# Reading the interface of a minibinder for an acyl-CoA dehydrogenase domain

The binder covers a patch of strands and loops rich in proline and aromatic residues, along with neighbouring helices that mix hydrophobic and charged side chains. This surface belongs to an acyl-CoA dehydrogenase C-terminal domain-containing protein from Acidimicrobiales. Nothing here comes from the bench: all structures and binding effects are computed.

Target sequence: MTSTAESPAVRAAALFDQLDEIGAAAPPGGSFDAEALRLIADAALDGLVVPTEVGGRDLPLLDVMDVWAELARADGSIGWVAFALDSGLSFFGAYLGDDGAAELFDGGLPRLAGQFAPNGTAVADGDDWIVDGSYQFGSGIELATHAGCGFLAAPPGGGDPAYRFGCLPVGEVHLSGNWDVVGLRATRSVDYRLEQARIPDHRTFDFFAPICHRGSATHRFGVLPLTAVGHAAWALGVTRRVLDELRVAARRVRMGAATSIGDSDHGLITIARLESRYRSCRVWAREACEQAEAECAATGDFLSAATANLVRQASAHANQEAARIAQEAYLLAGTSALRDGPLQRGFRDLHAGAQHFFASNAAGLDWARGLLQED

Starting binder: SERRESAEDMFDLIVRLLRRFKRYNRNGAGRDTMVYFLASAGISFIERNGADVEEFAERIIDVFRRIFFR

In silico complex, binder last:
Amino acid sequence: MTSTAESPAVRAAALFDQLDEIGAAAPPGGSFDAEALRLIADAALDGLVVPTEVGGRDLPLLDVMDVWAELARADGSIGWVAFALDSGLSFFGAYLGDDGAAELFDGGLPRLAGQFAPNGTAVADGDDWIVDGSYQFGSGIELATHAGCGFLAAPPGGGDPAYRFGCLPVGEVHLSGNWDVVGLRATRSVDYRLEQARIPDHRTFDFFAPICHRGSATHRFGVLPLTAVGHAAWALGVTRRVLDELRVAARRVRMGAATSIGDSDHGLITIARLESRYRSCRVWAREACEQAEAECAATGDFLSAATANLVRQASAHANQEAARIAQEAYLLAGTSALRDGPLQRGFRDLHAGAQHFFASNAAGLDWARGLLQED
Amino acid sequence: SERRESAEDMFDLIVRLLRRFKRYNRNGAGRDTMVYFLASAGISFIERNGADVEEFAERIIDVFRRIFFR
Repeated sequence: MTSTAESPAVRAAALFDQLDEIGAAAPPGGSFDAEALRLIADAALDGLVVPTEVGGRDLPLLDVMDVWAELARADGSIGWVAFALDSGLSFFGAYLGDDGAAELFDGGLPRLAGQFAPNGTAVADGDDWIVDGSYQFGSGIELATHAGCGFLAAPPGGGDPAYRFGCLPVGEVHLSGNWDVVGLRATRSVDYRLEQARIPDHRTFDFFAPICHRGSATHRFGVLPLTAVGHAAWALGVTRRVLDELRVAARRVRMGAATSIGDSDHGLITIARLESRYRSCRVWAREACEQAEAECAATGDFLSAATANLVRQASAHANQEAARIAQEAYLLAGTSALRDGPLQRGFRDLHAGAQHFFASNAAGLDWARGLLQED
Repeated sequence: SERRESAEDMFDLIVRLLRRFKRYNRNGAGRDTMVYFLASAGISFIERNGADVEEFAERIIDVFRRIFFR
């Protein structure tokens, strides 16, 4: 295989040593060096789900999952920011009308960070929204060019209320807080606030009924299922790193011992169980993604509720299992896992990721209700 | 311009959004996901606008209980 014909996943794997070094060097609670994002962009691994019509790559989703997992395997914080910026930007690329999309993408692919949860409220002022809101966990916001924000609005005169996503230059929001956390420490996911921020309507889209102006089947997943694909790929990538580091530790003969962890029946069966659980999660997440792509392609429309819930649940399951796998890998590795290093970092990152809404039981409740109605 | 009036406006908005959510759902959210998002919006509103936090929280709980536990 020549370097000039390398697949996206091979190009991502080639960045491993550089991204691992950048991630390991990040100050606790600070952002990783922006060089990581430049390396990703130079390798043509940014904008993986952004529509081609606005300069994105819009790769097949299984290839996207492989890239996002490879980036996360190198470092959990870098991989987290990479998929979050990519997926967040993709919704604006697909769902903004022509004027808004042309404006936002005029200079290439911006870096758009922020929260889509509707923690803002807005009033209309002509063709603009005047937004006030307080948002938490702005992963990568200090590395971004734009901030995204979800907000609720009631139009004057009793028209239908809106839940909209909008974006604005990051210099127009107010950052605050610290990032003293157990994992994802280099995402520096600080809070941000909008104070009477003016956002033109053409830089917003409707969360309940977006119009897919451009893009592919990927953009008919909807905001939550496509974001869930990113969370699944991230969790699988960090888990792959933890299990790889566990296997290295398991081959080592420890001082004062006649055998390694890998020479014991307990070590062998634990490694087999953890690998089995990882592979089962990966297969299901990929199958769910394939099913969703096929549905969108066949219908030309957004995902059915059943398929959206399936994708979200496969992702939540992968994230919940990833944290459990990491705990068992940490315990099997013994006191060496207390040391700073990639196993400990992956363990901490997966436990931070497991606190996210997309790893919660919300998906399982939605999915289970649907399953009971099928019969 | 009372805090109670602002809290009633937020409740009206949430109820109307739930009606709209039933008509349009292209975001991939289910019922429990929308409860999470709307609860977060309600709490954020209270924190920003200084309305009676205890009364608003009780009203949010009552609205969500009626919508989702009937």

The binder has 70 residues, and every residue numbered above 100 is the target's.

## F37→L and F45→Y

What follows when helix 2 of the starting binder takes both F37→L and F45→Y?

Prediction: The mutant is expected to be a stronger binder and becomes the current lead. L37 keeps the contact with target F357 but gives up L224, while Y45 rests against T121, which F45 only grazed. Binder R48 loses its hydrogen bond to the N119 backbone. Either new side chain may fit better, and this pair cannot separate them.

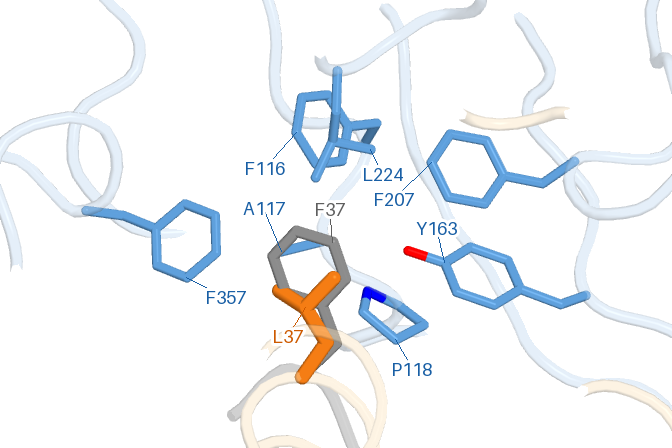
F37→L, with the old side chain gray, the new one orange, and target residues including F116, L224 and F357 blue. In every panel, a dashed line is a polar contact in that particular model; the text counts only contacts that most of the models share.

## D32→Y

How does D32→Y, near the start of helix 2, affect the current lead?

Prediction: A stronger binder is expected, and the mutation is carried forward. D32 forms a salt bridge with target R369 but sits near the like-charged D366. Tyrosine lies against L365 and D366, hydrogen-bonds to R369 and preserves the backbone bond to D366. Relief of charge repulsion probably outweighs the lost salt bridge.

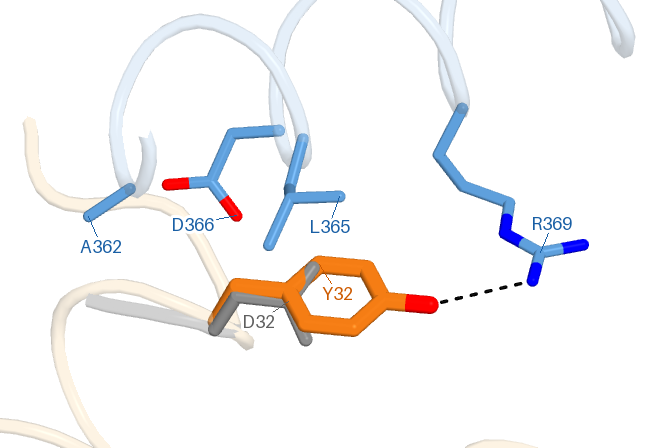
D32→Y beside target L365, D366 and R369.

## A51→V

What does A51→V do in a binder loop?

Prediction: This mutant is expected to be a weaker binder, so alanine stays. Neither residue makes lasting contact with the target, and the contacts do not explain the result.

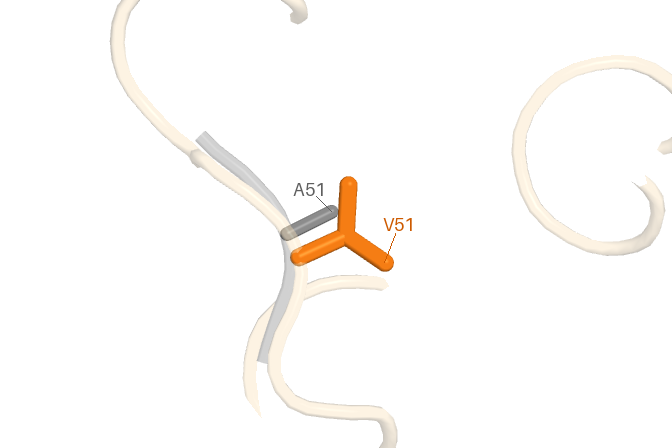
A51→V, with no target residue near enough to draw.

## F21→A and L38→E

How does the binder fare with F21→A in helix 1 and L38→E in helix 2?

Prediction: It is expected to be a much weaker binder, and both mutations are dropped. A21 still meets target F208, though with a smaller side chain. E38 loses leucine's contacts with L152 and Y163, and binder N27 loses its backbone-to-backbone bonds with V223 and L224. Removing a ring and placing a charge by a hydrophobic patch could both contribute.

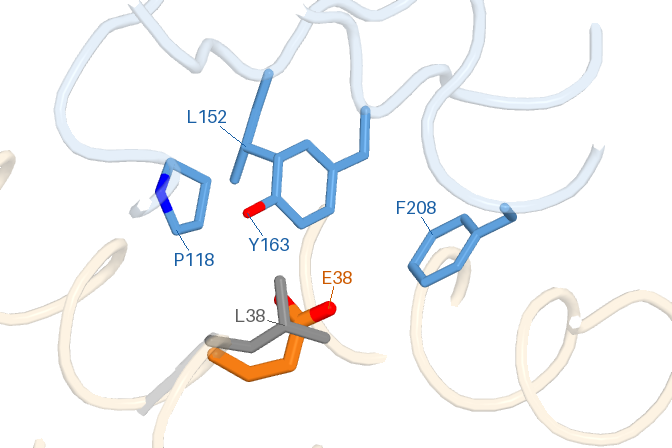
L38→E with target P118, L152, Y163 and F208.

## R20→Y

What is the effect of R20→Y in helix 1?

Prediction: The expected result is a weaker binder, so the current lead keeps R20. Tyrosine retains the contact with target F208 and adds D160 and P161, but the salt bridge to D206 disappears. Binder L37 also leaves F116. Charge pairing seems more valuable here than extra packing.

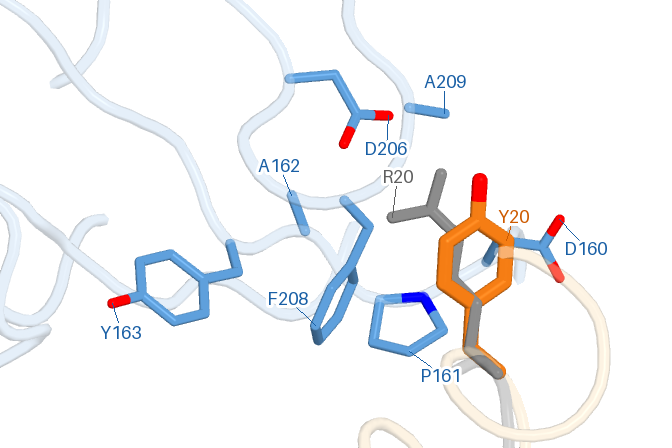
R20→Y among target D160, P161, D206 and F208.

## R16→M and L17→Y

What happens when the helix 1 neighbours R16→M and L17→Y are combined?

Prediction: Together they are expected to give a far weaker binder, and neither is kept. M16 stays against target P161 but cannot make arginine's hydrogen bond to the G159 backbone. Y17 keeps leucine's partners and adds Y163, while binder R20 slips off F208 and Y24 off A209. The missing bond, crowding by the ring, or both may be responsible.

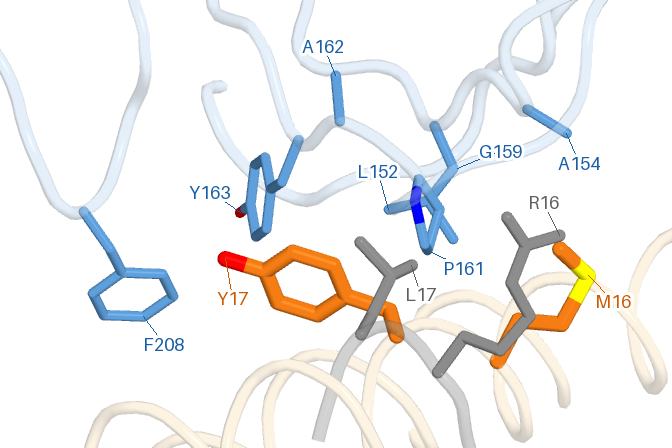
R16→M and L17→Y near target G159, P161, Y163 and F208.

## R26→G

How does R26→G play out in the loop between helices 1 and 2?

Prediction: The glycine mutant is expected to be a weaker binder and is set aside. The backbone bond to target F208 survives, but the salt bridge to D301, the hydrogen bond to P210 and the packing against P210 and F302 all go. Arginine's side chain apparently helps anchor this loop.

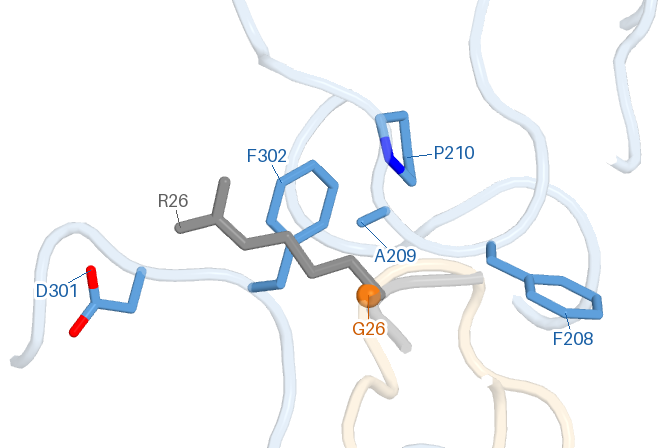
R26→G with target F208, P210, D301 and F302.

## A41→L

What comes of A41→L in helix 2?

Prediction: A much weaker binder is expected, leaving A41 in place. Alanine already sits against target P118 and N119. Leucine touches both and reaches L152, while binder A29 loses L224. The site may be too tight to accept leucine without disturbing the fit elsewhere.

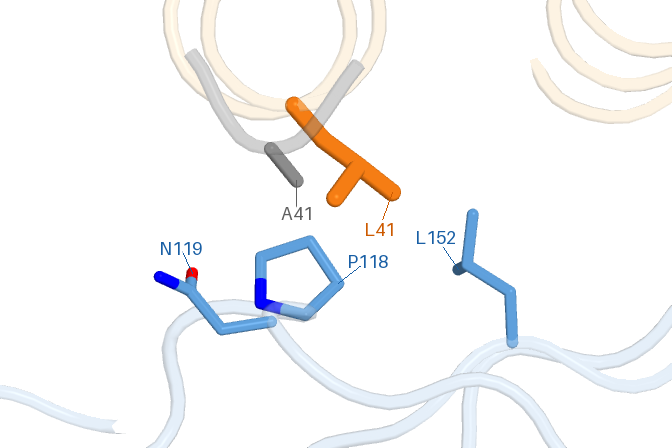
A41→L against target P118, N119 and L152.

## F69→L

How does the current lead respond to F69→L in helix 3?

Prediction: The mutant is expected to bind about equally well, and F69 is retained. Phenylalanine leans on target R369, whereas leucine only brushes it, suggesting that this contact contributes little.

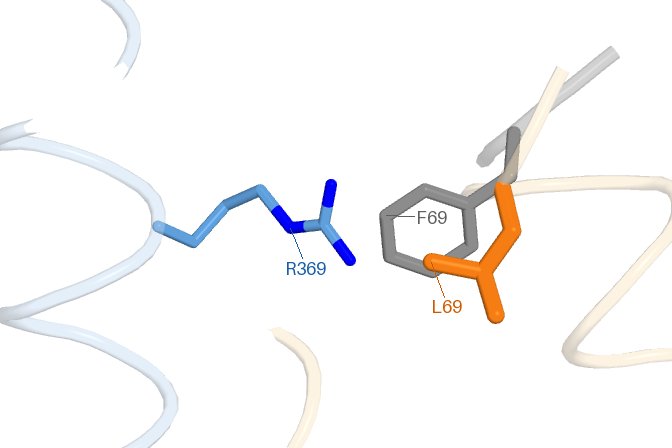
F69→L next to target R369.

## R26→G and G30→V

What if R26→G is paired with G30→V in the same loop?

Prediction: This pair is expected to make a far weaker binder and is discarded. G26 now has no stable target contact, and V30 lacks the backbone bond that G30 makes to D366. Binder N27 leaves F207, while A29 picks up A305 and N309. Since R26→G alone costs less, valine probably adds to the damage by forcing the loop to rearrange.

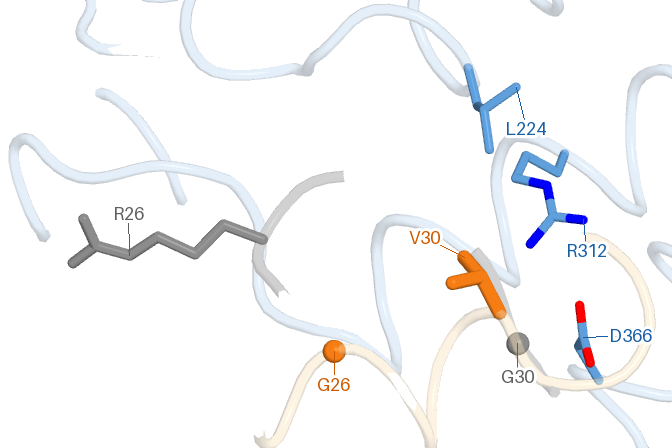
R26→G and G30→V, with the old binder overlaid on the new pose near target L224, R312 and D366.

## G28→A

Where does G28→A, also in this loop, leave the binder?

Prediction: It is expected to be a much weaker binder, so glycine remains. Both residues touch the target only lightly, but alanine trades L224, P225 and R312 for L303 and S304. Binder N27 changes how it bonds to V223, and L17 loses F208. The loop may need glycine's small size or its unusual backbone angles.

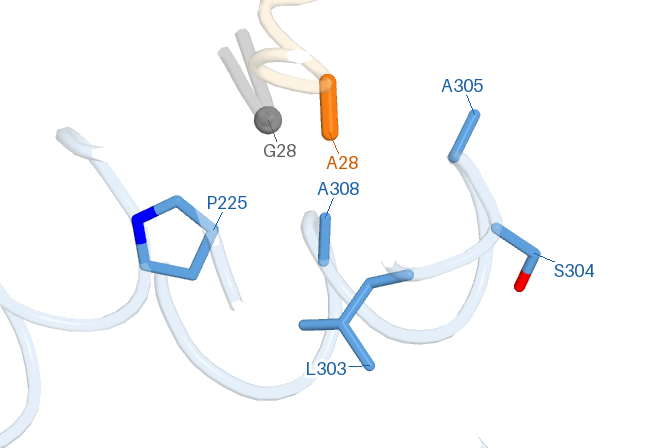
G28→A near target P225, L303, S304 and A308.

## R31→P and T33→S

What results from R31→P with T33→S at the start of helix 2?

Prediction: The combination is expected to be a stronger binder and becomes the current lead. P31 gives up a backbone bond to target D366. S33 keeps threonine's hydrogen bonds to R312 and D366 and its contact with F357, but no longer packs against R312. Target R369 gains a bond to the backbone of binder F68 and loses the one to Y32. Proline may steady the helix's first turn, or serine may fit more easily, but neither is tested alone.

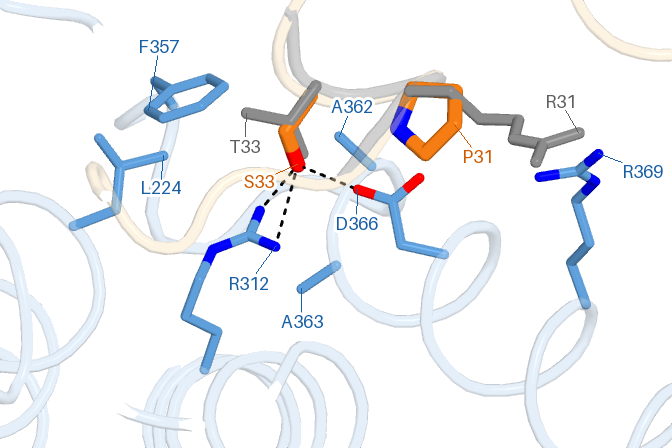
R31→P and T33→S with target R312, F357, D366 and R369.

## Y45→F and F69→I

How do Y45→F in helix 2 and F69→I in helix 3 compare with the current lead?

Prediction: Binding is expected to be essentially unchanged, and the current lead stands. F45 loses the contact with target T121, and I69 merely skims R369. Both contacts appear dispensable, which hints, without proof, that F37→L matters more in the first mutant.

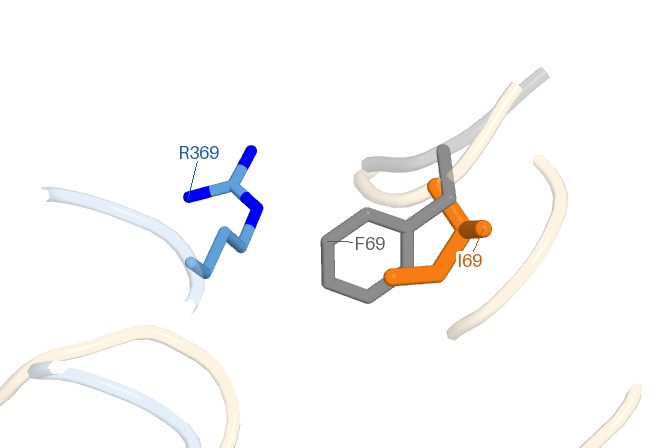
F69→I beside target R369.

## What the target wants from a binder

The best design carries R31→P, D32→Y, T33→S, F37→L and F45→Y. It is expected to be a far stronger binder than the starting design, and its interface is modelled with confidence.

Final binder: SERRESAEDMFDLIVRLLRRFKRYNRNGAGPYSMVYLLASAGISYIERNGADVEEFAERIIDVFRRIFFR

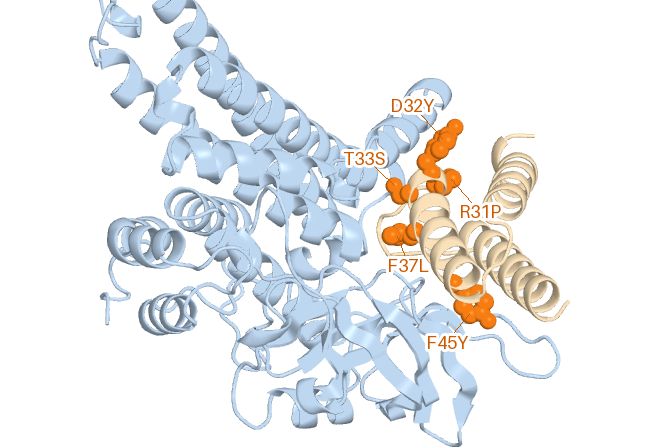
The whole final complex, with the target pale blue, the binder pale orange and the changed side chains as orange spheres.

The predictions favor a hydrophobic centre, with binder L17, F21, M34 and L38 covering the patch formed by target L152, Y163 and F208, and with Y36 and L37 against F357. Around it, they favor arginines at 20 and 26 to pair with target D206 and D301. Near target D366, they prefer an uncharged tyrosine at 32, and proline at 31 together with a small hydrogen-bonding serine at 33.

They also favor keeping glycine at 28 and 30 and alanine at 41 and 51, while positions 45 and 69 tolerate the conservative swaps tried. The modelled liabilities are an acidic side chain beside D366, lost arginine salt bridges and added bulk at the small positions. Charge at 38 and a ring at 17 are also suspect, though each appears only alongside another mutation.